# Tuning a minibinder against an Enterobacterales acetyltransferase

A tyrosine, with an aromatic ring for packing and a hydroxyl for hydrogen bonding, stands out on one helical face of a GCN5-related N-acetyltransferase from Enterobacterales. That face was the target for a 63-residue minibinder. The structures and binding effects described here all came from computation, and none was measured.

Target sequence: MSLNENAPENALIRQATIEDVPRILELHFAGLQETNSCSADSSLDADLYQFAQHYQRDDARFVVAVSRQEIIVGMGAVVSVAADHYEIKRMRVASHCRRQGIAQQILDELLTFATRHHPLWDILLDSSQTQTAAHRLYENNGFVCYGEALIGGDIPSYLFRRPGLSSTAQ

Starting binder: MTVELSAENAEALLAFFEEQDFDVEFSGDLDDPDGRVTVRQKGHTFVMPASVAARWRERFEAR

Predicted complex (target, then binder):
């Protein structure tokens, strides 16, 4: 019996498959349009069009959040970079599903994957400066803003780092 | 949900659909070089320049 109308997280988090890519692209472009971050530079999206090459590897994980209606409403990925650190990318939750804990569920899965595989590695990400809710999410999960950059040459973004667990971490 | 694509993103999308052997449906006036048309895959809808879609339609219809 439902006891809480505002209960967060009625989404299932699962690994994405290549059949999910059209929906993944929908979420991606809808998010860019929402923030007026649509760029003509298709090189920024190459990973999504080459999904198997970038995400169907042992050292990467792309997940989707699936609603009770079997609709993908969120996504996110983590990939190893140069056998040196992880990068989180493609974090997105559909606008009508925000503030329900879905982004946190996605992030938890990605952080679990990363820390199980390489607990000492840093995890990096960039986030558009207009995505203030995402910045709070990352800061609440151990990420610290360390800089700014123009992503794709024209998207003002903050750079975030979550330090890996050192031998002194408890 | 309707996603509008640049010409470059449209090219990349259609190449991906072809590589994956996905079924796609084209609708709209593909003969209007200044127009935009709709490409649909399993209910996912993408709007793109007609000029791009026209170049790719033959490849999908030949399958």
């Amino acid at each position: 019996m439902s006891l809480n109308e505002n209960a967060p997280e009625n989404a299932l988090i699962r690994q994405a498959t290549i059949e999910d890519v059209p929906r993944i692209l929908e979420l991606h472009f809808a998010g860019l349009q929402e923030t007026n971050s649509c760029s003509a530079d298709s090189s920024l999206d190459a990973d999504l069009y080459q999904f198997a090459q970038h995400y169907q590897r042992d050292d990467a994980r792309f997940v989707v959040a699936v609603s009770r209606q079997e609709i993908i409403v969120g996504m996110g990925a983590v990939v190893s970079v140069a056998a040196d650190h992880y990068e989180i990318k493609r974090m997105r939750v559909a606008s009508h599903c925000r503030r329900q804990g879905i982004a946190q569920q996605i992030l938890d899965e990605l952080l679990t994957f990363a820390t199980r595989h390489h607990p000492l590695w840093d995890i990096l990400l960039d986030s558009s400066q207009t995505q203030t809710a995402a910045h709070r999410l990352y800061e609440n999960n151990g990420f610290v803003c360390y800089g700014e950059a123009l992503i794709g040459g024209d998207i003002p973004s903050y750079l975030f780092r979550r330090p890996g667990l050192s031998s002194t971490a408890q | 949900m309707t996603v509008e694509l640049s010409a470059e993103n449209a090219e990349a999308l259609l190449a991906f659909f072809e590589e994956q052997d996905f079924d796609v449906e084209f609708s709209g006036d593909l003969d209007d070089p200044d127009g935009r048309v709709t490409v649909r895959q399993k209910g996912h809808t993408f709007v793109m320049p007609a000029s791009v879609a026209a170049r790719w339609r033959e490849r999908f219809e030949a399958r």

In the starting model, the binder's first helix lay against target Ile18, Val21, Phe29 and Tyr49. Its first and fourth strands met target Glu26, and several of its side chains gathered around target Pro22. Each trial mutated the best binder so far, called the reference, and was compared with it.

## 1. Gln20 to Leu

Changing Gln20 to Leu was predicted to be harmless, with no clear benefit. Both side chains, in the binder's first helix, packed against target Ile18. Elsewhere, binder Glu8 and Asn9 gained hydrogen bonds to the target backbone. Leucine is a natural partner for isoleucine, but a more hydrophobic contact here apparently added little. The starting design remained the reference.

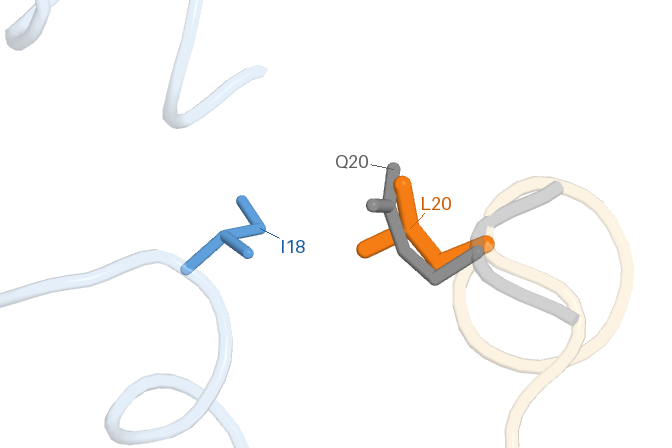
Gln20 to Leu beside target Ile18, with the old side chain in gray, the new one in orange and target residues in blue. In every panel, a dashed line is a polar contact in that particular model; the text follows the consensus of the predictions, so the two can differ.

## 2. Val3 to Ala and Phe46 to Tyr

With Val3 changed to Ala and Phe46 to Tyr, the design ranked far worse. In the binder's first strand, Val3 had touched target Glu26 and Phe29, while Phe46 in the fourth strand had rested on target Pro22 and Glu26. The variant could not be placed reliably on the target. Lost bulk or a poorly accommodated hydroxyl could have been responsible, and neither mutation was kept.

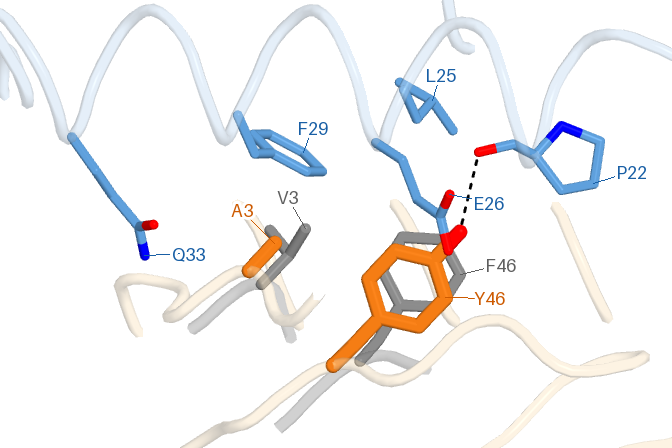
Val3 to Ala and Phe46 to Tyr, with target Pro22, Leu25, Glu26, Phe29 and Gln33.

## 3. Phe46 to Ala

Predicted binding was reduced when Phe46 alone became Ala. Again the model gave no trustworthy arrangement of the complex. A methyl group cannot cover the surface that a phenyl ring does, so the packing against target Pro22 and Glu26 was probably lost. Phenylalanine stayed.

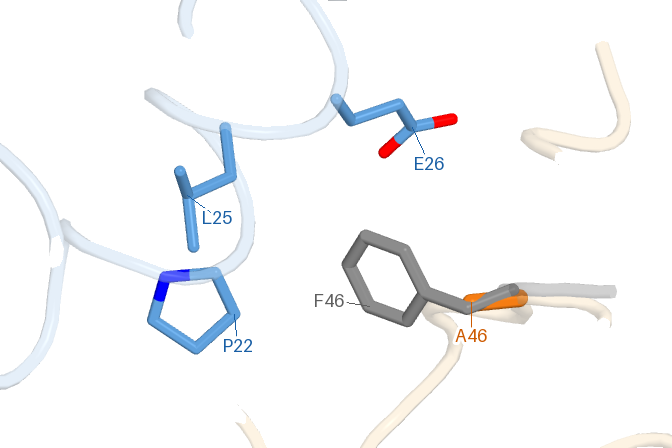
Phe46 to Ala near target Pro22, Leu25 and Glu26.

## 4. Phe16 to Lys

Replacing Phe16 with Lys sent computed binding sharply down. From the binder's first helix, the ring had lain against target Ile18, Val21 and Tyr49. The variant's position was too uncertain to read contacts from, but a charged amine would plausibly be costly to bury among those largely nonpolar side chains. The reference was unchanged.

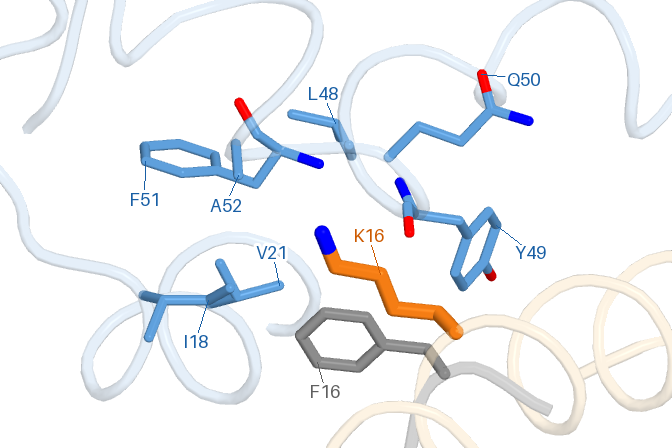
Phe16 to Lys, laid onto the earlier design's pose, with target residues including Ile18, Val21 and Tyr49.

## 5. Leu5 to Lys

The mutation of Leu5 to Lys was predicted to be very harmful. Leu5, in the binder's first strand, had packed against target Phe29, and without it no dependable binding geometry emerged. The likely explanation was that a flexible, charged chain covered the aromatic ring poorly compared with a branched hydrocarbon. Leucine was retained.

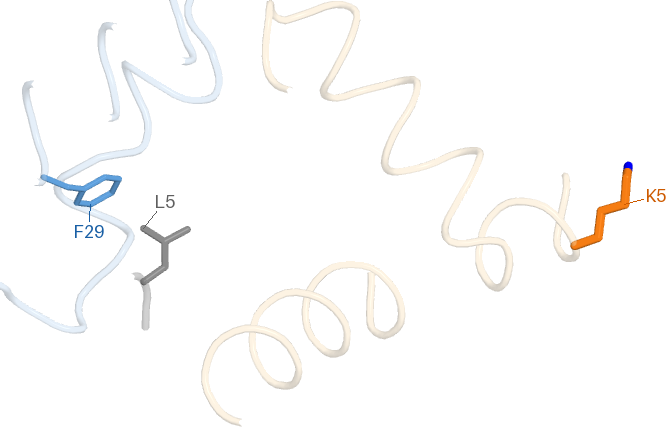
Leu5 to Lys, superimposed on the earlier design's pose, beside target Phe29.

## 6. Phe16 to Trp

Changing Phe16 to Trp improved predicted binding. Tryptophan preserved the contacts with target Ile18, Val21 and Tyr49, extended to Pro22, and formed a hydrogen bond to the Tyr49 backbone. Its indole offers both a broader surface and an NH donor, which probably outweighed the contacts that binder Leu13 and Gln20 lost with target Tyr49 and Ile18, respectively. This variant became the reference.

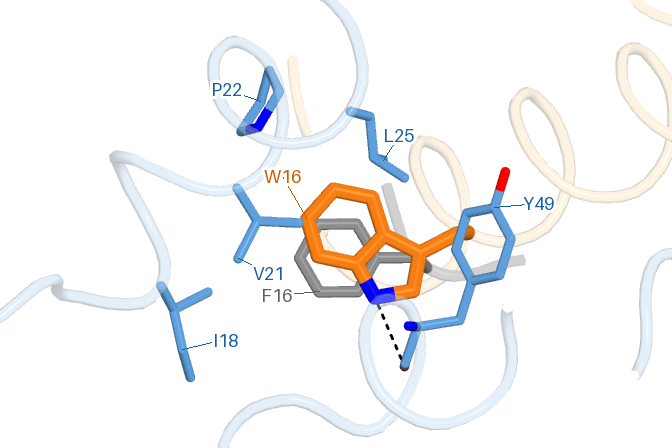
Phe16 to Trp among target Ile18, Val21, Pro22, Leu25 and Tyr49.

## 7. His44 to Phe

Computed binding went down when His44 was replaced by Phe. In the binder's fourth strand, histidine had packed against target Pro22, Arg23 and Glu26 and hydrogen-bonded to Glu26. Phenylalanine still touched Arg23 and Glu26 but lost both the bond and the Pro22 contact. A ring with a polar nitrogen seemed better suited to these charged neighbors, and His44 stayed.

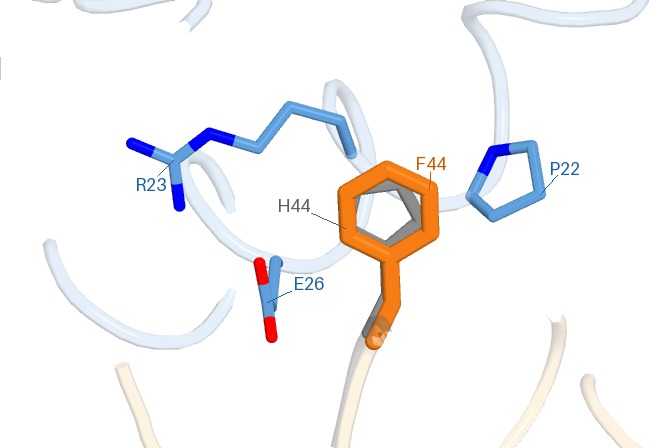
His44 to Phe against target Pro22, Arg23 and Glu26.

## 8. Asn9 to His

The design with Asn9 changed to His ranked better. In the reference, this first-helix asparagine touched target Phe29 and hydrogen-bonded to the backbone of Ser39. Histidine kept the Phe29 contact, added packing against target Ser42 and bonded to the Ala40 backbone instead. A polar ring may have fitted well where an aromatic side chain adjoined a target loop. His9 joined Trp16 in the reference.

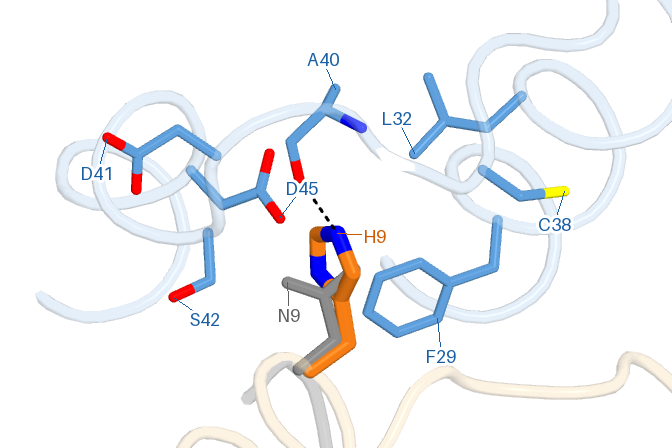
Asn9 to His, with target residues including Phe29, Ala40, Ser42 and Asp45.

## 9. Phe17 to Leu and Gln20 to His

Together, Phe17 to Leu and Gln20 to His were predicted to be helpful. In the first helix, leucine took over the packing against target Pro22, and histidine, like glutamine, only grazed target Ile18. Binder Phe22 gained contact with target Glu19, while binder His44 lost contact with Pro22. These small shifts did not explain the gain or assign it to either mutation. Both were carried forward.

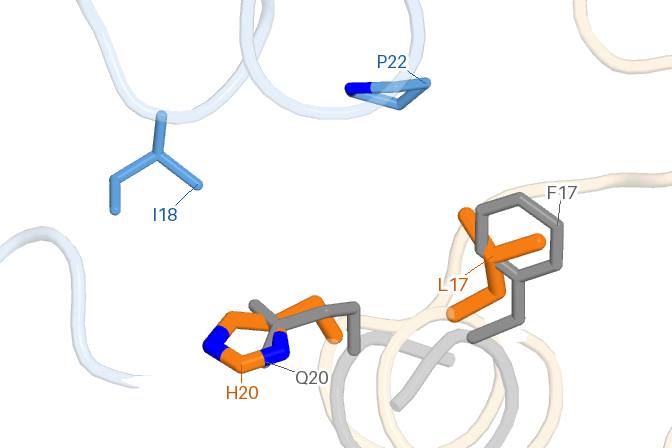
Phe17 to Leu and Gln20 to His near target Ile18 and Pro22.

## 10. Leu13 to Phe

Computed binding went up with Leu13 changed to Phe. This first-helix position had been contributing a backbone hydrogen bond with target Tyr49. Phenylalanine kept it and also reached target Leu25 and Phe29, suggesting that the larger ring filled unused hydrophobic space. Binder Gln41 gained a hydrogen bond to target Arg23, while binder His9 and Thr45 lost theirs to target Asp45 and Glu26. Phe13 entered the reference.

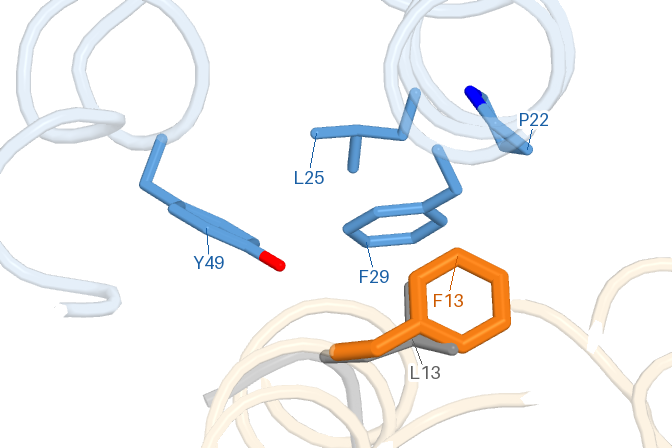
Leu13 to Phe among target Pro22, Leu25, Phe29 and Tyr49.

## 11. Phe22 to Pro

Mutating binder Phe22 to Pro greatly reduced predicted binding. From a loop, the phenylalanine had rested on target Glu19 and Pro22. The variant had no well-defined placement on the target. Proline both removes the aromatic surface and constrains the backbone, and either effect could have mattered. The mutation was discarded.

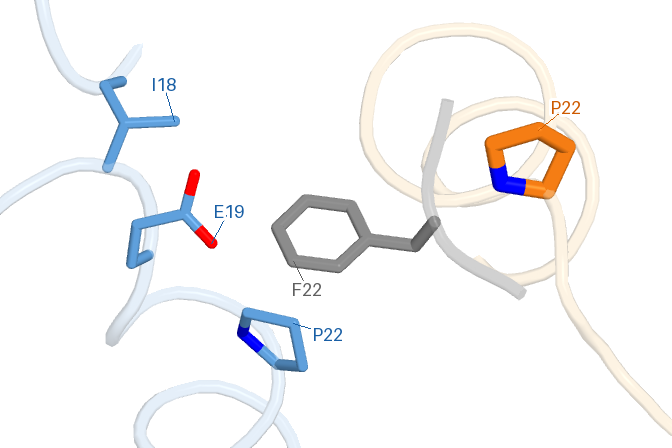
Binder Phe22 to Pro, laid onto the earlier design's pose, with target Ile18, Glu19 and Pro22.

## 12. Glu4 to Asp

Predicted binding was essentially unchanged by Glu4 to Asp. Both residues, in the binder's first strand, made a backbone hydrogen bond with target Gln33. Shortening the side chain preserved that bond and the negative charge, which probably explained the tolerance. The reference kept Glu4.

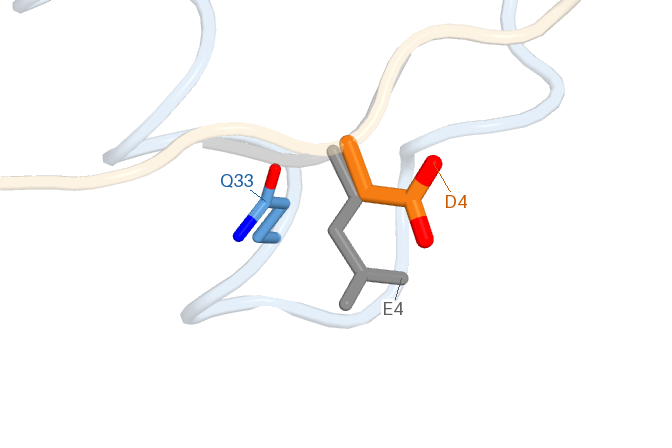
Glu4 to Asp beside target Gln33.

## 13. Val3 to Gln and Phe13 to Leu

The combination of Val3 to Gln and Phe13 to Leu ranked far worse. Valine had packed against target Phe29 and Ala30, whereas glutamine merely brushed Ala30 and Gln33. Leucine touched target Pro22 but gave up Leu25, Phe29 and the backbone bond with Tyr49. Binder Glu8 and Gln41 also lost hydrogen bonds to the target.

Both mutated positions had thus withdrawn from target Phe29. Trial 10 suggested that the return to leucine accounted for part of the decline, but the share due to glutamine was not isolated. Neither was kept.

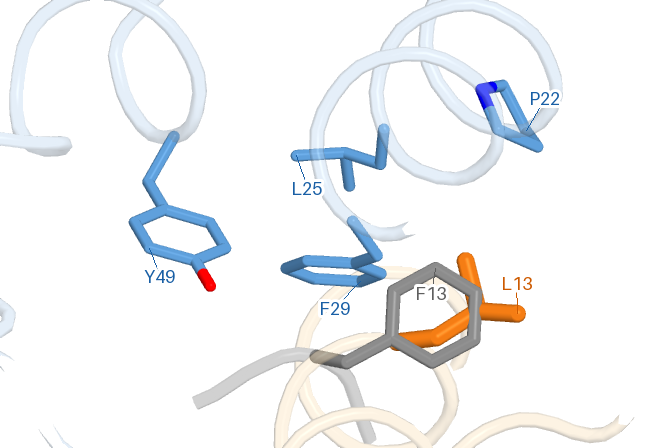
Phe13 to Leu, with target Pro22, Leu25, Phe29 and Tyr49.

## 14. Trp16 to Val

Changing Trp16 to Val was predicted to be harmful. Valine touched only target Tyr49, leaving Ile18, Val21 and Pro22, and both Trp16's hydrogen bond and that of binder Phe13 to Tyr49 disappeared. Binder His20 and Phe22 picked up contacts with target Ile18, apparently without compensating. Hydrophobicity alone seemed insufficient at this position, and tryptophan stayed.

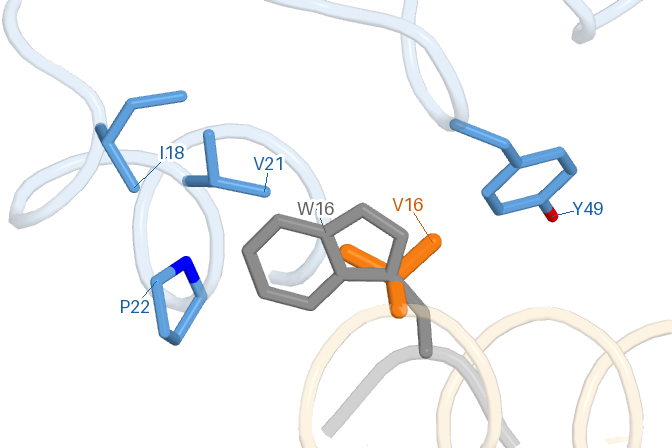
Trp16 to Val among target Ile18, Val21, Pro22 and Tyr49.

## 15. Trp16 to Phe

Returning Trp16 to Phe lowered computed binding. The smaller ring reached target Val21 and Tyr49 but missed Ile18 and Pro22, and it had no donor for the Tyr49 backbone. Binder Phe13 again lost its bond with Tyr49. This agreed with trial 6 and suggested that the indole's size, its NH or both mattered beyond aromatic character. Trp16 was retained.

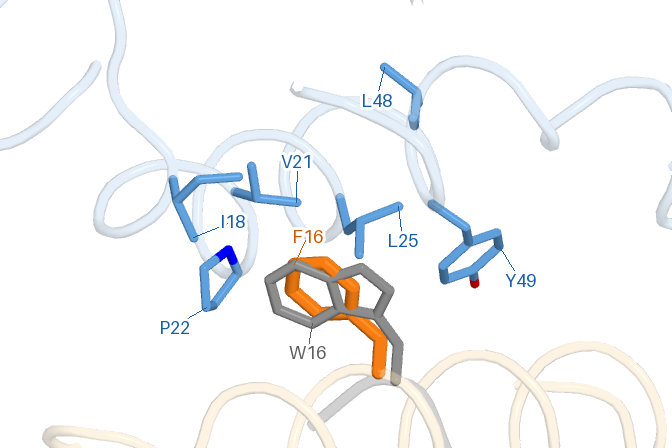
Trp16 to Phe, with target residues including Ile18, Val21, Pro22 and Tyr49.

## 16. Phe46 to Met

With Phe46 replaced by Met, the design ranked worse. Both side chains packed against target Glu26, but binder Met1 lost its contact with Glu26 and binder Phe13 lost target Phe29. New polar links, from binder Thr2 to target Gln33 and from binder Lys42 to target Glu19, did not offset the decline. The rigid ring may have supported neighboring packing in a way that neither methionine nor alanine could. Phe46 stayed.

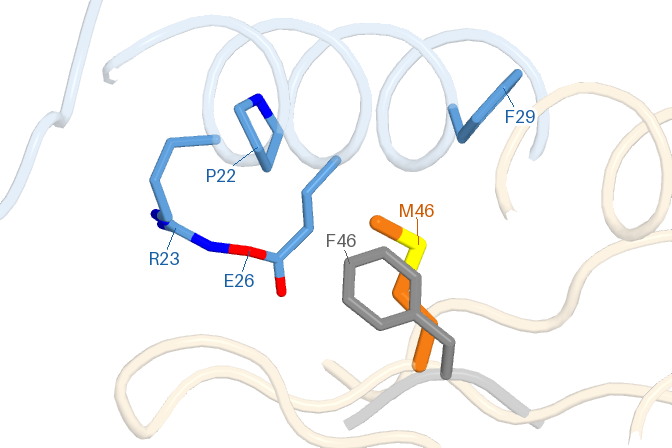
Phe46 to Met near target Pro22, Arg23, Glu26 and Phe29.

## 17. Ala12 to Asn and Leu17 to Met

Predicted binding was reduced by Ala12 to Asn together with Leu17 to Met, both in the first helix. Asparagine kept alanine's contact with target Tyr49 and added a hydrogen bond to Ser42, while methionine still packed against target Pro22. Binder Glu8 moved away from the like-charged target Asp41 but lost its bond to the Ser42 backbone, and binder Phe13 lost target Phe29. Those losses may have outweighed the gains, though neither mutation could be singled out. Both were dropped.

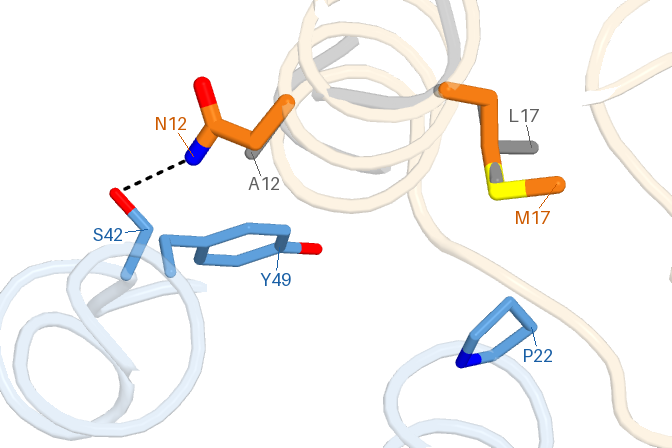
Ala12 to Asn and Leu17 to Met, with target Pro22, Ser42 and Tyr49.

## 18. Val3 to Trp

Computed binding went down steeply when Val3 became Trp. The indole touched target Glu26, Ala30 and Gln33 but lost valine's contact with Phe29, and binder Met1 came away from Glu26. The large ring probably could not occupy the place where valine had fitted. The reference kept Val3.

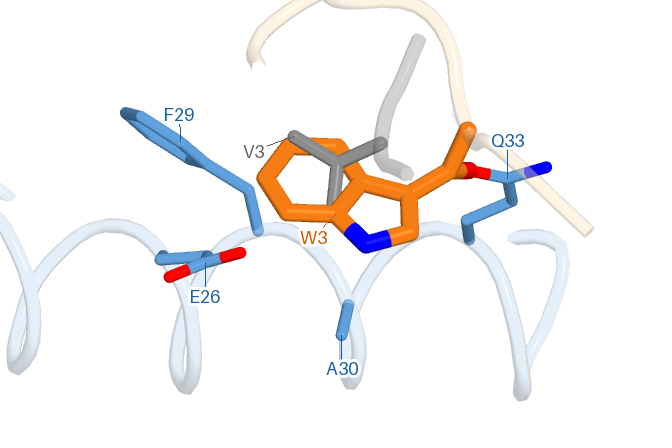
Val3 to Trp beside target Glu26, Phe29, Ala30 and Gln33.

## What the predictions favor for this target

The best design was the reference established in trial 10, carrying His9, Phe13, Trp16, Leu17 and His20. It ranked far better than the starting binder, and its interface was modelled with confidence.

Final binder: MTVELSAEHAEAFLAWLEEHDFDVEFSGDLDDPDGRVTVRQKGHTFVMPASVAARWRERFEAR

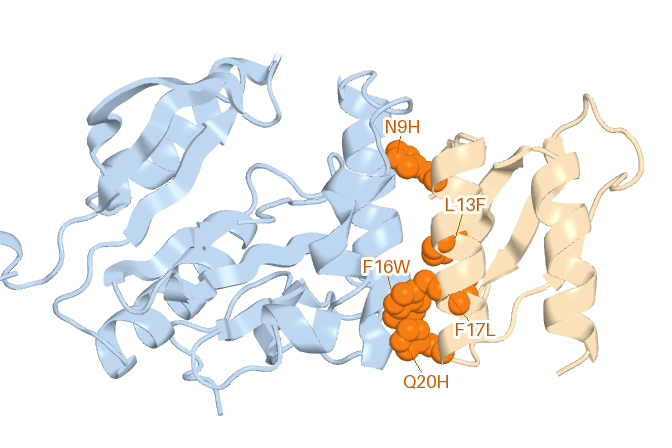
The final complex, with the target in pale blue, the binder in pale orange and the side chains that differ from the start as orange spheres.

The predictions favored close coverage of two neighboring hydrophobic patches. Target Ile18, Val21, Pro22 and Tyr49 were best served by tryptophan at binder position 16, which combined broad packing with a backbone hydrogen bond. Target Phe29 was covered by a compact Val3, an aliphatic Leu5 and an aromatic Phe13 that also reached target Leu25. Binder Phe22 and Phe46 were preferred over every replacement tried.

At the polar margins, the predictions favored rings that could hydrogen-bond: binder His9 toward the backbone of target Ala40, and binder His44 toward target Glu26. Binder positions 4 and 20 tolerated the alternatives tried, and Leu17 and His20 were supported only as a pair.

The changes to avoid, on these predictions, were lysine at binder positions 5 and 16, smaller side chains at 13, 16 and 46, tryptophan at 3, proline at 22 and a nonpolar ring at 44. New polar contacts did not rescue designs that lost their packing against target Phe29.